Interviewer: The target is a DUF6265 domain-containing protein from Sphingobacteriaceae.

Target sequence: MKKILFLAALLTATITSHAQTQKDFGKLHWLAGTWQSTNNKPGEIDTETWQIASTTTMTGTGITLKGKDTVFVEHLQLVVNGNAIYYMARVGKSLKAVPFKLTQITADSFTCENPEHDFPKKITYQLEGNRIKAAISGDGKAINYEFVKLPAHKQ

Starting binder sequence: SSELYESLKMQFANVKTPEEGIKLAEEIERMLDEIERNGGGDFTDEQRAVLMLMYRYLRRRYPPR

Structure prediction before any mutation:
């Protein structure tokens, strides 16, 4: 009995691992929209804009404004690759993206990690109503962000 | 340069006092401003991104008076 149940659980996990990854990706769709930071240092505003590109990809752009000047641009993806989901971050015009593997996902949160990155090594997003609490961390240091969802733009 | 970047990373890991944090943030800010003027020859794009996050951490943790 125990060996049969263990084998059946193993086969179920194997058969559904890609399908489960695809379903888990759908849990990320709440991220779509435009989000503006609320806990910036004076004179700076962080904005993240995300859109659903396909059933396996979301794309985003992170922008930091200092006054009217864009001082930081990050190109973001959430992407299914094999049986995992990756948060991909590419700064400015760099050809290199830094991958962070999703290690935890719920209906309203995710955690992604890259222990080989200098800083950060870990990124978390937590939805709370119309807000996101995000954090980047590594080696005992953390930066906390709070965002509010902006209204959809009307023509 | 790789040598300069590793030095800043070591200083960042070892900041112990608000005075040290404020001074390191000012140094990183000066270097980031120089990169913007001169095109970033001393640091890779990835190193510059890490330096910007170090700077943000230091300013939030050790704000100027």
């Amino acid at each position: 009995m125990k060996k049969i149940l263990f084998l059946a659980a193993l086969l179920t996990a194997t058969i559904t691992s890609h399908a489960q990854t695809q379903k888990d990706f759908g849990k990320l769709h709440w991220l779509a929209g435009t989000w503006q930071s609320t806990n910036n240092k004076p004179g700076e505003i962080d904005t993240e804009t995300w859109q659903i590109a396909s059933t396996t990809t979301m794309t985003g752009t992170g922008i930091t404004l200092k006054g009217k000047d864009t001082v930081f641009v990050e190109h973001l993806q959430l992407v299914v690759n094999g049986n995992a989901i990756y948060y991909m971050a590419r700064v400015g015009k760099s050809l290199k993206a830094v991958p962070f593997k999703l290690t935890q996902i719920t209906a309203d949160s995710f955690t992604c990690e890259n222990p080989e990155h200098d800083f950060p090594k870990k990124i978390t997003y937590q939805l709370e109503g119309n807000r996101i609490k995000a954090a980047i961390s590594g080696d005992g240091k953390a930066i906390n962000y709070e965002f509010v969802k902006l209204p959809a733009h009307k023509q | 340069s790789s040598e300069l970047y590793e030095s800043l990373k070591m200083q960042f890991a070892n900041v112990k006092t608000p005075e040290e944090g404020i001074k390191l943030a000012e140094e990183i800010e000066r270097m980031l401003d120089e990169i913007e003027r001169n095109g970033g020859g001393d640091f890779t794009d990835e190193q510059r991104a890490v330096l910007m996050l170090m700077y943000r951490y230091l300013r939030r943790r050790y704000p100027p008076r």

Designer: Every structure and binding effect here is a computational prediction, not a measurement.

Interviewer: How would you classify the binder's Tyr57 to Leu variant: affinity-enhancing, affinity-reducing or neutral?

Designer: Strongly affinity-reducing, by prediction. Tyr57, on helix 3, lies against the target's strand residues Lys141, Ala142 and Ile143. With leucine, the binder has no reliable placement, perhaps because a shorter, branched side chain cannot cover that strand as a flat ring does.

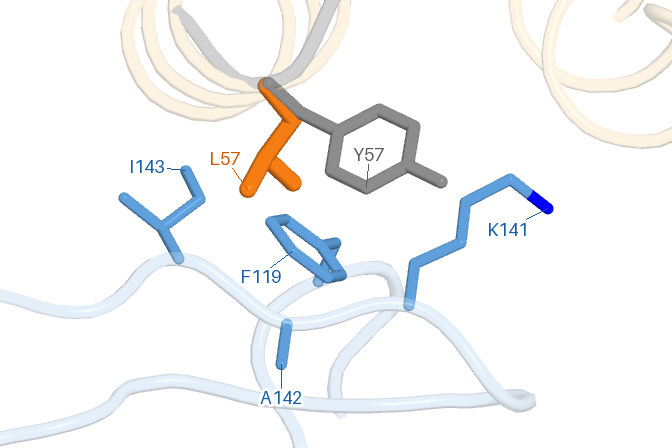
Tyr57 to Leu is overlaid on the parent pose near target Lys141, Ala142 and Ile143, with the old side chain gray, the new one orange and target residues blue. The close-ups each come from a single predicted structure, whose polar contacts are dashed; the text counts only contacts that most of the models share.

Interviewer: Is Lys9 to Glu, together with Arg56 to Gly, expected to increase affinity?

Designer: No, a large decrease is expected, and the docking becomes uncertain. In the parent sequence, Lys9 on helix 1 forms a salt bridge with target Asp118, while Arg56 on helix 3 pairs with target Asp46 and hydrogen-bonds to target Thr64 and Tyr145. Glutamate could repel Asp118, and glycine removes a side chain and can loosen a helix. Either may be responsible.

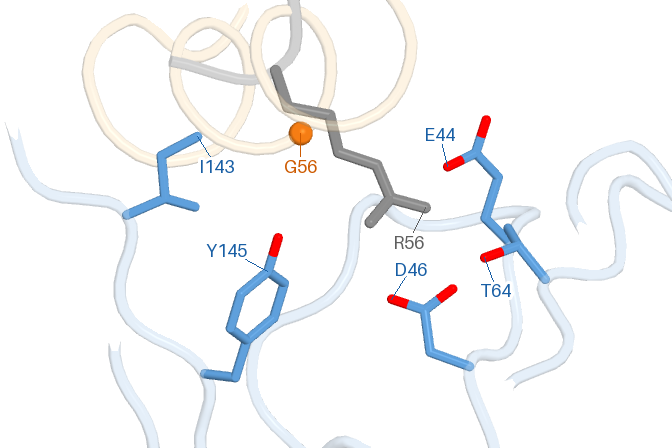
Arg56 to Gly is shown with target Asp46, Thr64 and Tyr145.

Interviewer: Does binding get worse or better with Lys9 to Arg plus Glu46 to Val?

Designer: Much worse, most likely, with no dependable model of the complex. Arginine keeps the charge that pairs with target Asp118, but changes its geometry. Valine replaces a helix 3 acid resting against target Val98, and suits helices less well. The two effects can't be separated.

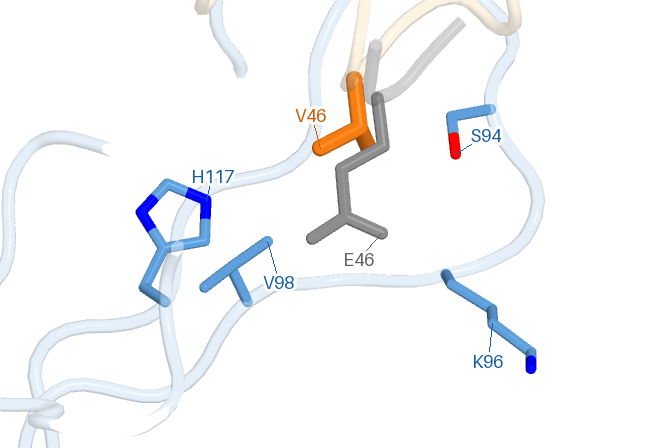
Glu46 to Val appears beside target Val98 and His117.

Interviewer: I need a binder at least as good as the parent sequence. Does Phe12 to Ala with Leu53 to Val clear that bar?

Designer: No, it is predicted to fall far short. Phe12 on helix 1 leans against target Lys141, and Leu53 on helix 3 meets the target's hydrophobic Phe119 and Ile136. Both replacements are smaller, so lost packing may explain why the binder finds no settled position.

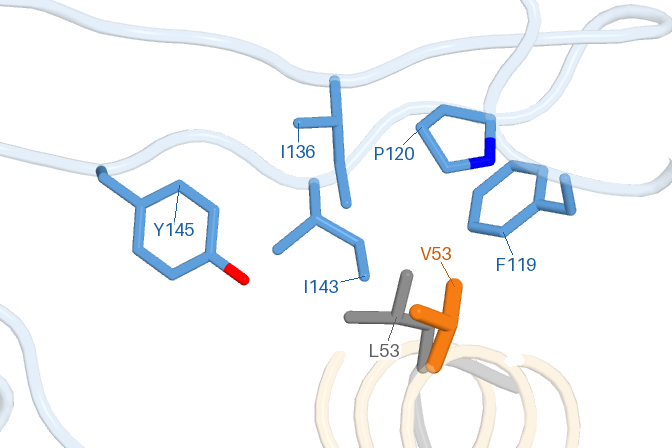
Leu53 to Val is overlaid on the parent pose near target Phe119 and Ile136.

Interviewer: Should I expect Arg56 to Leu plus Arg60 to Phe to boost binding?

Designer: No, expect a steep decline. Arg60, on helix 3, touches target Ile143 and hydrogen-bonds to the backbone of target Asn144. Neither hydrophobic replacement can supply the arginines' side-chain hydrogen bonds, which may be why no convincing complex emerges.

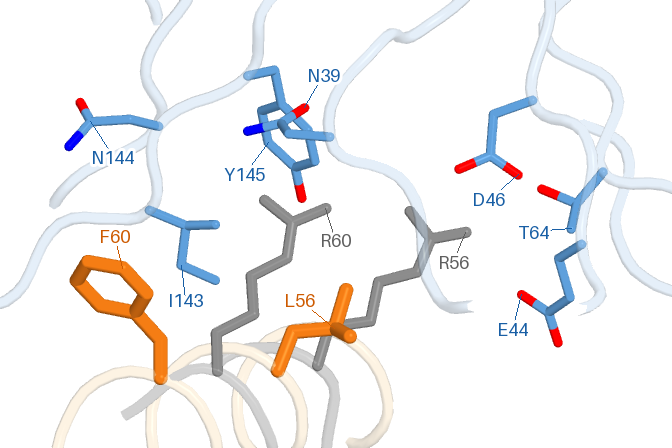
Arg56 to Leu and Arg60 to Phe are shown with target Asp46, Ile143, Asn144 and Tyr145.

Interviewer: How would you classify Ala49 to Arg combined with Arg56 to Glu?

Designer: Affinity-enhancing, in the prediction, so this becomes the parent sequence. Ala49, on helix 3, contacts only target Val91. Arginine also reaches target Phe72 and forms a salt bridge with target Glu74. Glu56 gives up the links to target Asp46 and Thr64, but lies against target Ile143 and Tyr145 and still hydrogen-bonds to that tyrosine. This variant alone can't apportion the gain.

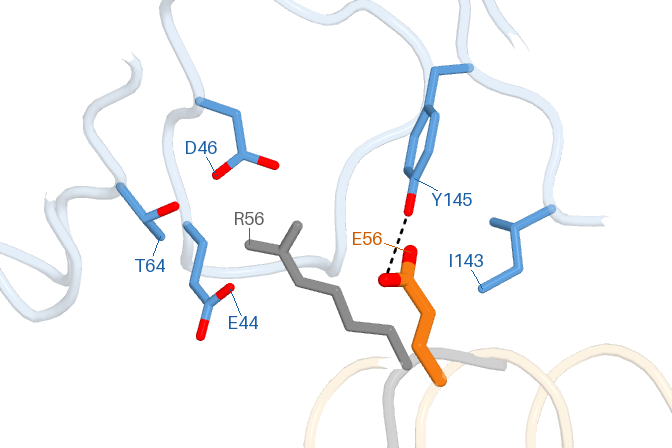
Arg56 to Glu is shown with target Asp46, Thr64, Ile143 and Tyr145.

Interviewer: Is Arg49 to Ser expected to increase affinity?

Designer: No, essentially no change is expected, and Arg49 stays. Serine keeps the contact with target Val91 but loses target Phe72 and Glu74. The salt bridge therefore seems dispensable, possibly because exposed charges interact nearly as well with water.

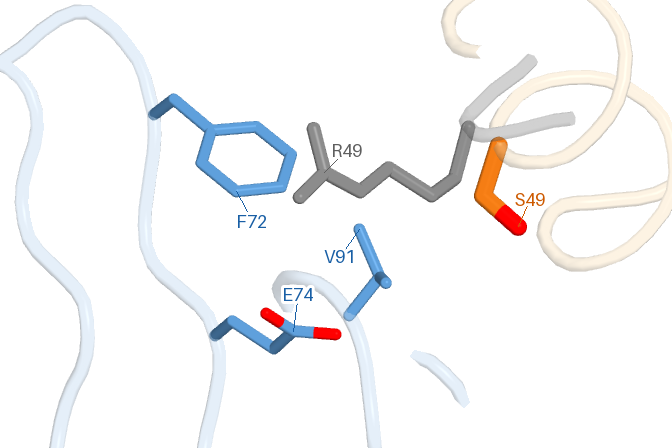
Arg49 to Ser appears with target Phe72, Glu74 and Val91.

Interviewer: Is binding worse or better with Tyr5 to Lys and Val50 to Thr?

Designer: Worse, most likely. Tyr5, on helix 1, rests against target Asp118 and hydrogen-bonds to it, while lysine makes no lasting contact despite its complementary charge. Thr50, on helix 3, only grazes the target's His117 to Phe119 loop, as valine does. A new backbone hydrogen bond from binder Ala13 to target Lys141 evidently doesn't compensate. I suspect the lost tyrosine, though it isn't tested alone.

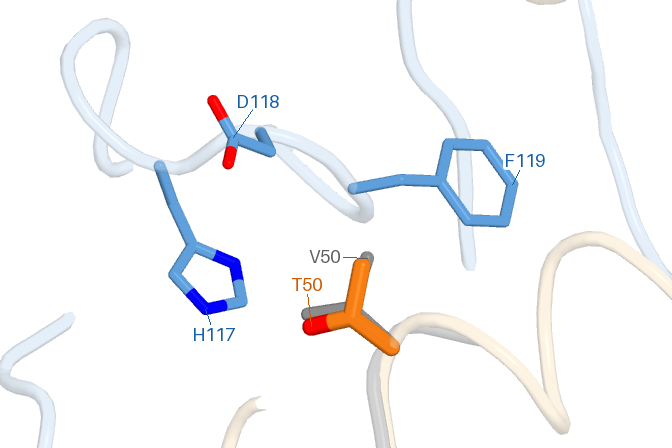
Val50 to Thr is shown beside target His117, Asp118 and Phe119.

Interviewer: Does Arg49 to Leu with Tyr57 to Glu at least match the parent sequence?

Designer: No, the prediction puts it far below, without a trustworthy binding mode. Leucine cannot pair with target Glu74, and glutamate puts a charge where the ring covers target Lys141 to Ile143. Given the earlier substitutions at these positions, losing the ring is plausibly the heavier cost.

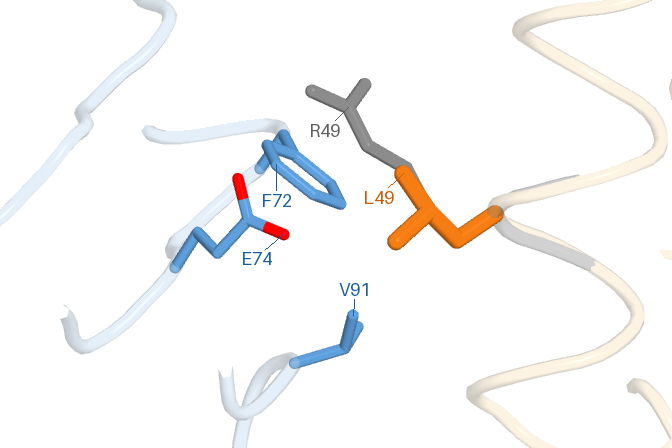
Arg49 to Leu is overlaid on the parent pose near target Phe72, Glu74 and Val91.

Interviewer: Should I expect a boost from Tyr57 to Leu in the current parent sequence?

Designer: No, expect a sharp decline. This time the model does place leucine, against target Lys141, Ala142 and Ile143, and also Phe119. The contacts don't explain the loss, but touching the same residues may not reproduce the fit of a broad aromatic ring.

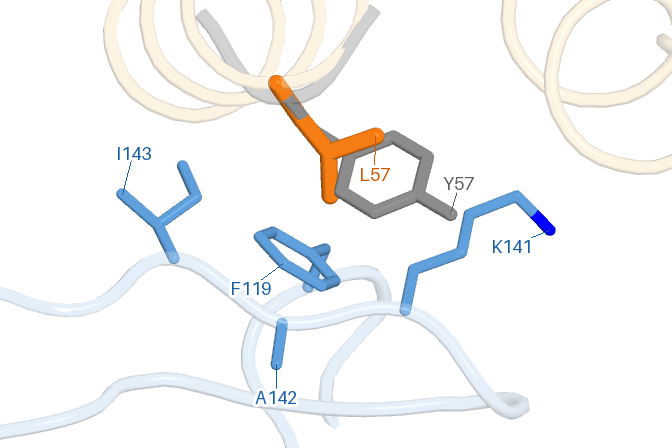
Tyr57 to Leu is shown with target Phe119, Lys141, Ala142 and Ile143.

Interviewer: Which class does Glu56 to Gln fall into?

Designer: Affinity-reducing, as modelled. Glutamine keeps the contacts with target Ile143 and Tyr145, including the hydrogen bond, so these offer no explanation. A charged carboxylate may simply accept that bond more strongly than a neutral amide.

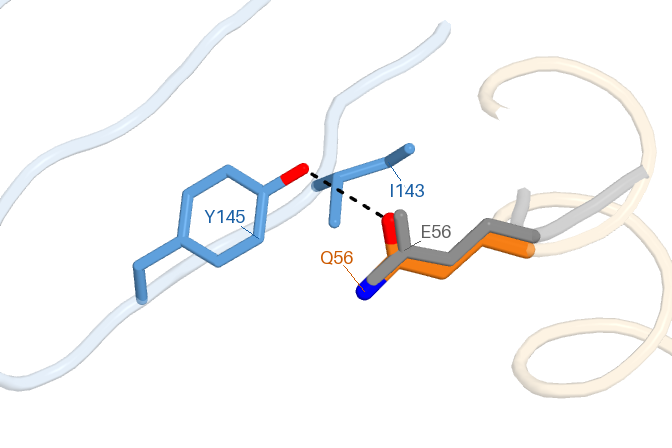
Glu56 to Gln appears beside target Ile143 and Tyr145.

Interviewer: Is Phe12 to Gln expected to raise affinity?

Designer: No, a large drop is expected. In this parent sequence, Phe12 nestles against target Phe119 and Lys141, and its backbone hydrogen-bonds to that lysine. Glutamine has the same backbone, yet the docking becomes unreliable, which points to the hydrophobic ring as the important part.

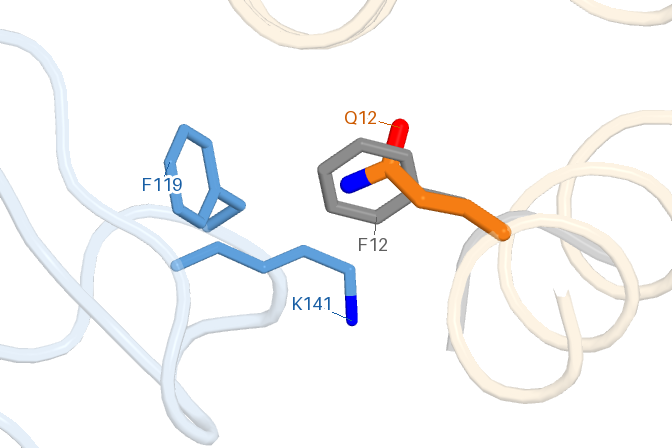
Phe12 to Gln is overlaid on the parent pose near target Phe119 and Lys141.

Interviewer: Would Glu46 to Gln plus Val50 to Leu make binding worse or better?

Designer: Probably worse. Glu46 now touches target Val98 and hydrogen-bonds to target His117, whereas glutamine loses that bond and only skims the nearby surface. Leu50 reaches target Phe119, but binder Tyr5 stops resting against target Asp118. The missing charge or the added bulk could be to blame.

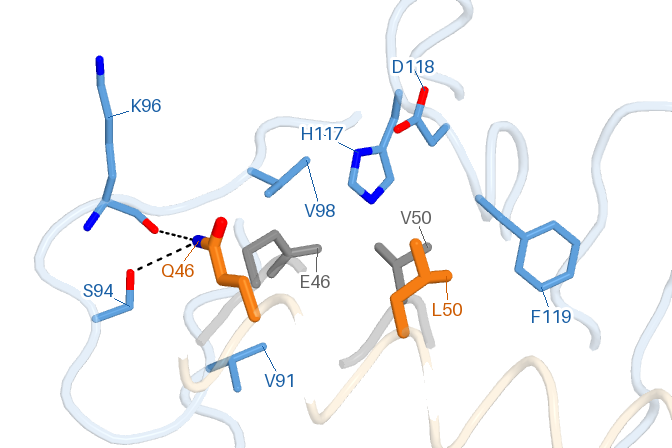
Glu46 to Gln and Val50 to Leu are shown with target Val98, His117, Asp118 and Phe119.

Interviewer: Is Glu46 to Asp at least as good as the parent sequence?

Designer: Yes, it is predicted to surpass it, and becomes the new parent sequence. The binder's Asp46 lets go of target Val98 but keeps the hydrogen bond to target His117, and binder Val50 now settles against target Phe119. The shorter acid may draw helix 3 closer to that loop.

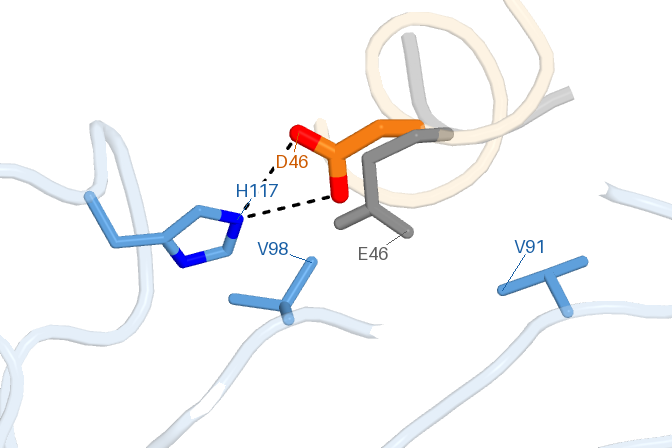
The binder's Glu46 to Asp mutation appears with target Val91, Val98 and His117.

Interviewer: Should I expect Arg49 to Leu on its own to boost binding?

Designer: No, expect a decline. Leucine keeps target Val91 and loses target Phe72 and Glu74. Serine loses the same partners at no evident cost, so that can't be the whole reason. A bulky, branched hydrophobic group may sit poorly beside the charged Glu74.

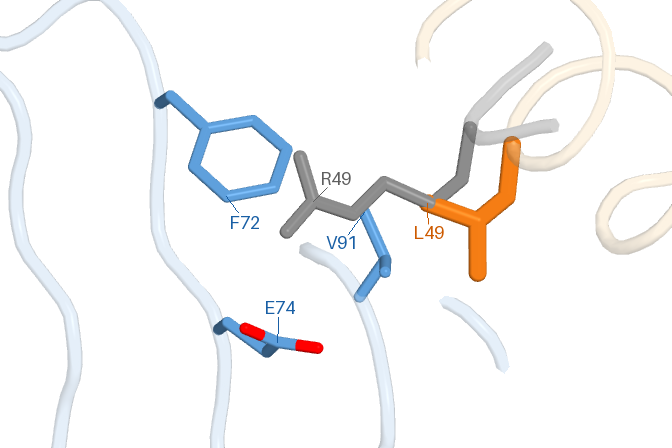
Arg49 to Leu is shown with target Phe72, Glu74 and Val91.

Interviewer: How would you classify Lys9 to Pro with Leu53 to Ile?

Designer: Predicted to be strongly affinity-reducing, with no well-defined complex. Proline removes the salt bridge to target Asp118 and probably distorts helix 1. Isoleucine branches nearer the backbone than leucine and may fit target Phe119 and Ile136 less well. Neither effect is isolated.

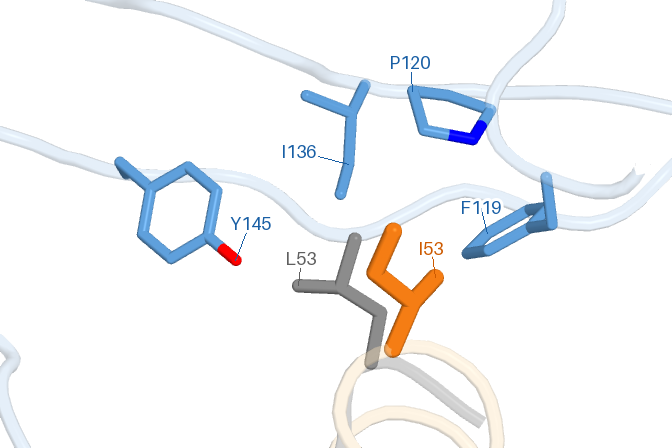
Leu53 to Ile is overlaid on the parent pose near target Phe119 and Ile136.

Interviewer: Which design is best overall?

Designer: The one carrying Glu46 to Asp, Ala49 to Arg and Arg56 to Glu. Its interface is confidently modelled, and its predicted binding is far better than the starting design's.

Final binder sequence: SSELYESLKMQFANVKTPEEGIKLAEEIERMLDEIERNGGGDFTDDQRRVLMLMYEYLRRRYPPR

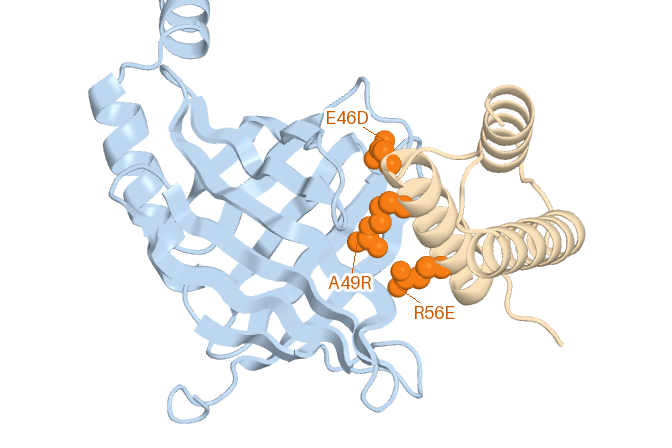
The whole final complex shows the target in pale blue and the binder in pale orange, with side chains changed from the start as orange spheres.

Interviewer: What does this target want from a binder?

Designer: The predictions favor aromatic rings at binder positions 12 and 57, against the target's Phe119 and its Lys141 to Ile143 strand. They also favor acids at two binder positions: aspartate at 46, facing target His117, and glutamate at 56, facing target Tyr145. Position 49 accepts arginine or serine, but does less well with leucine.

They support keeping the binder's Tyr5 and Lys9 at target Asp118, Val50 and Leu53 against target Phe119, and Arg60 at the backbone of target Asn144, though those positions change only in paired mutations. Avoid replacing the rings with smaller or polar side chains, neutralizing the acids, or putting glycine or proline into the helices.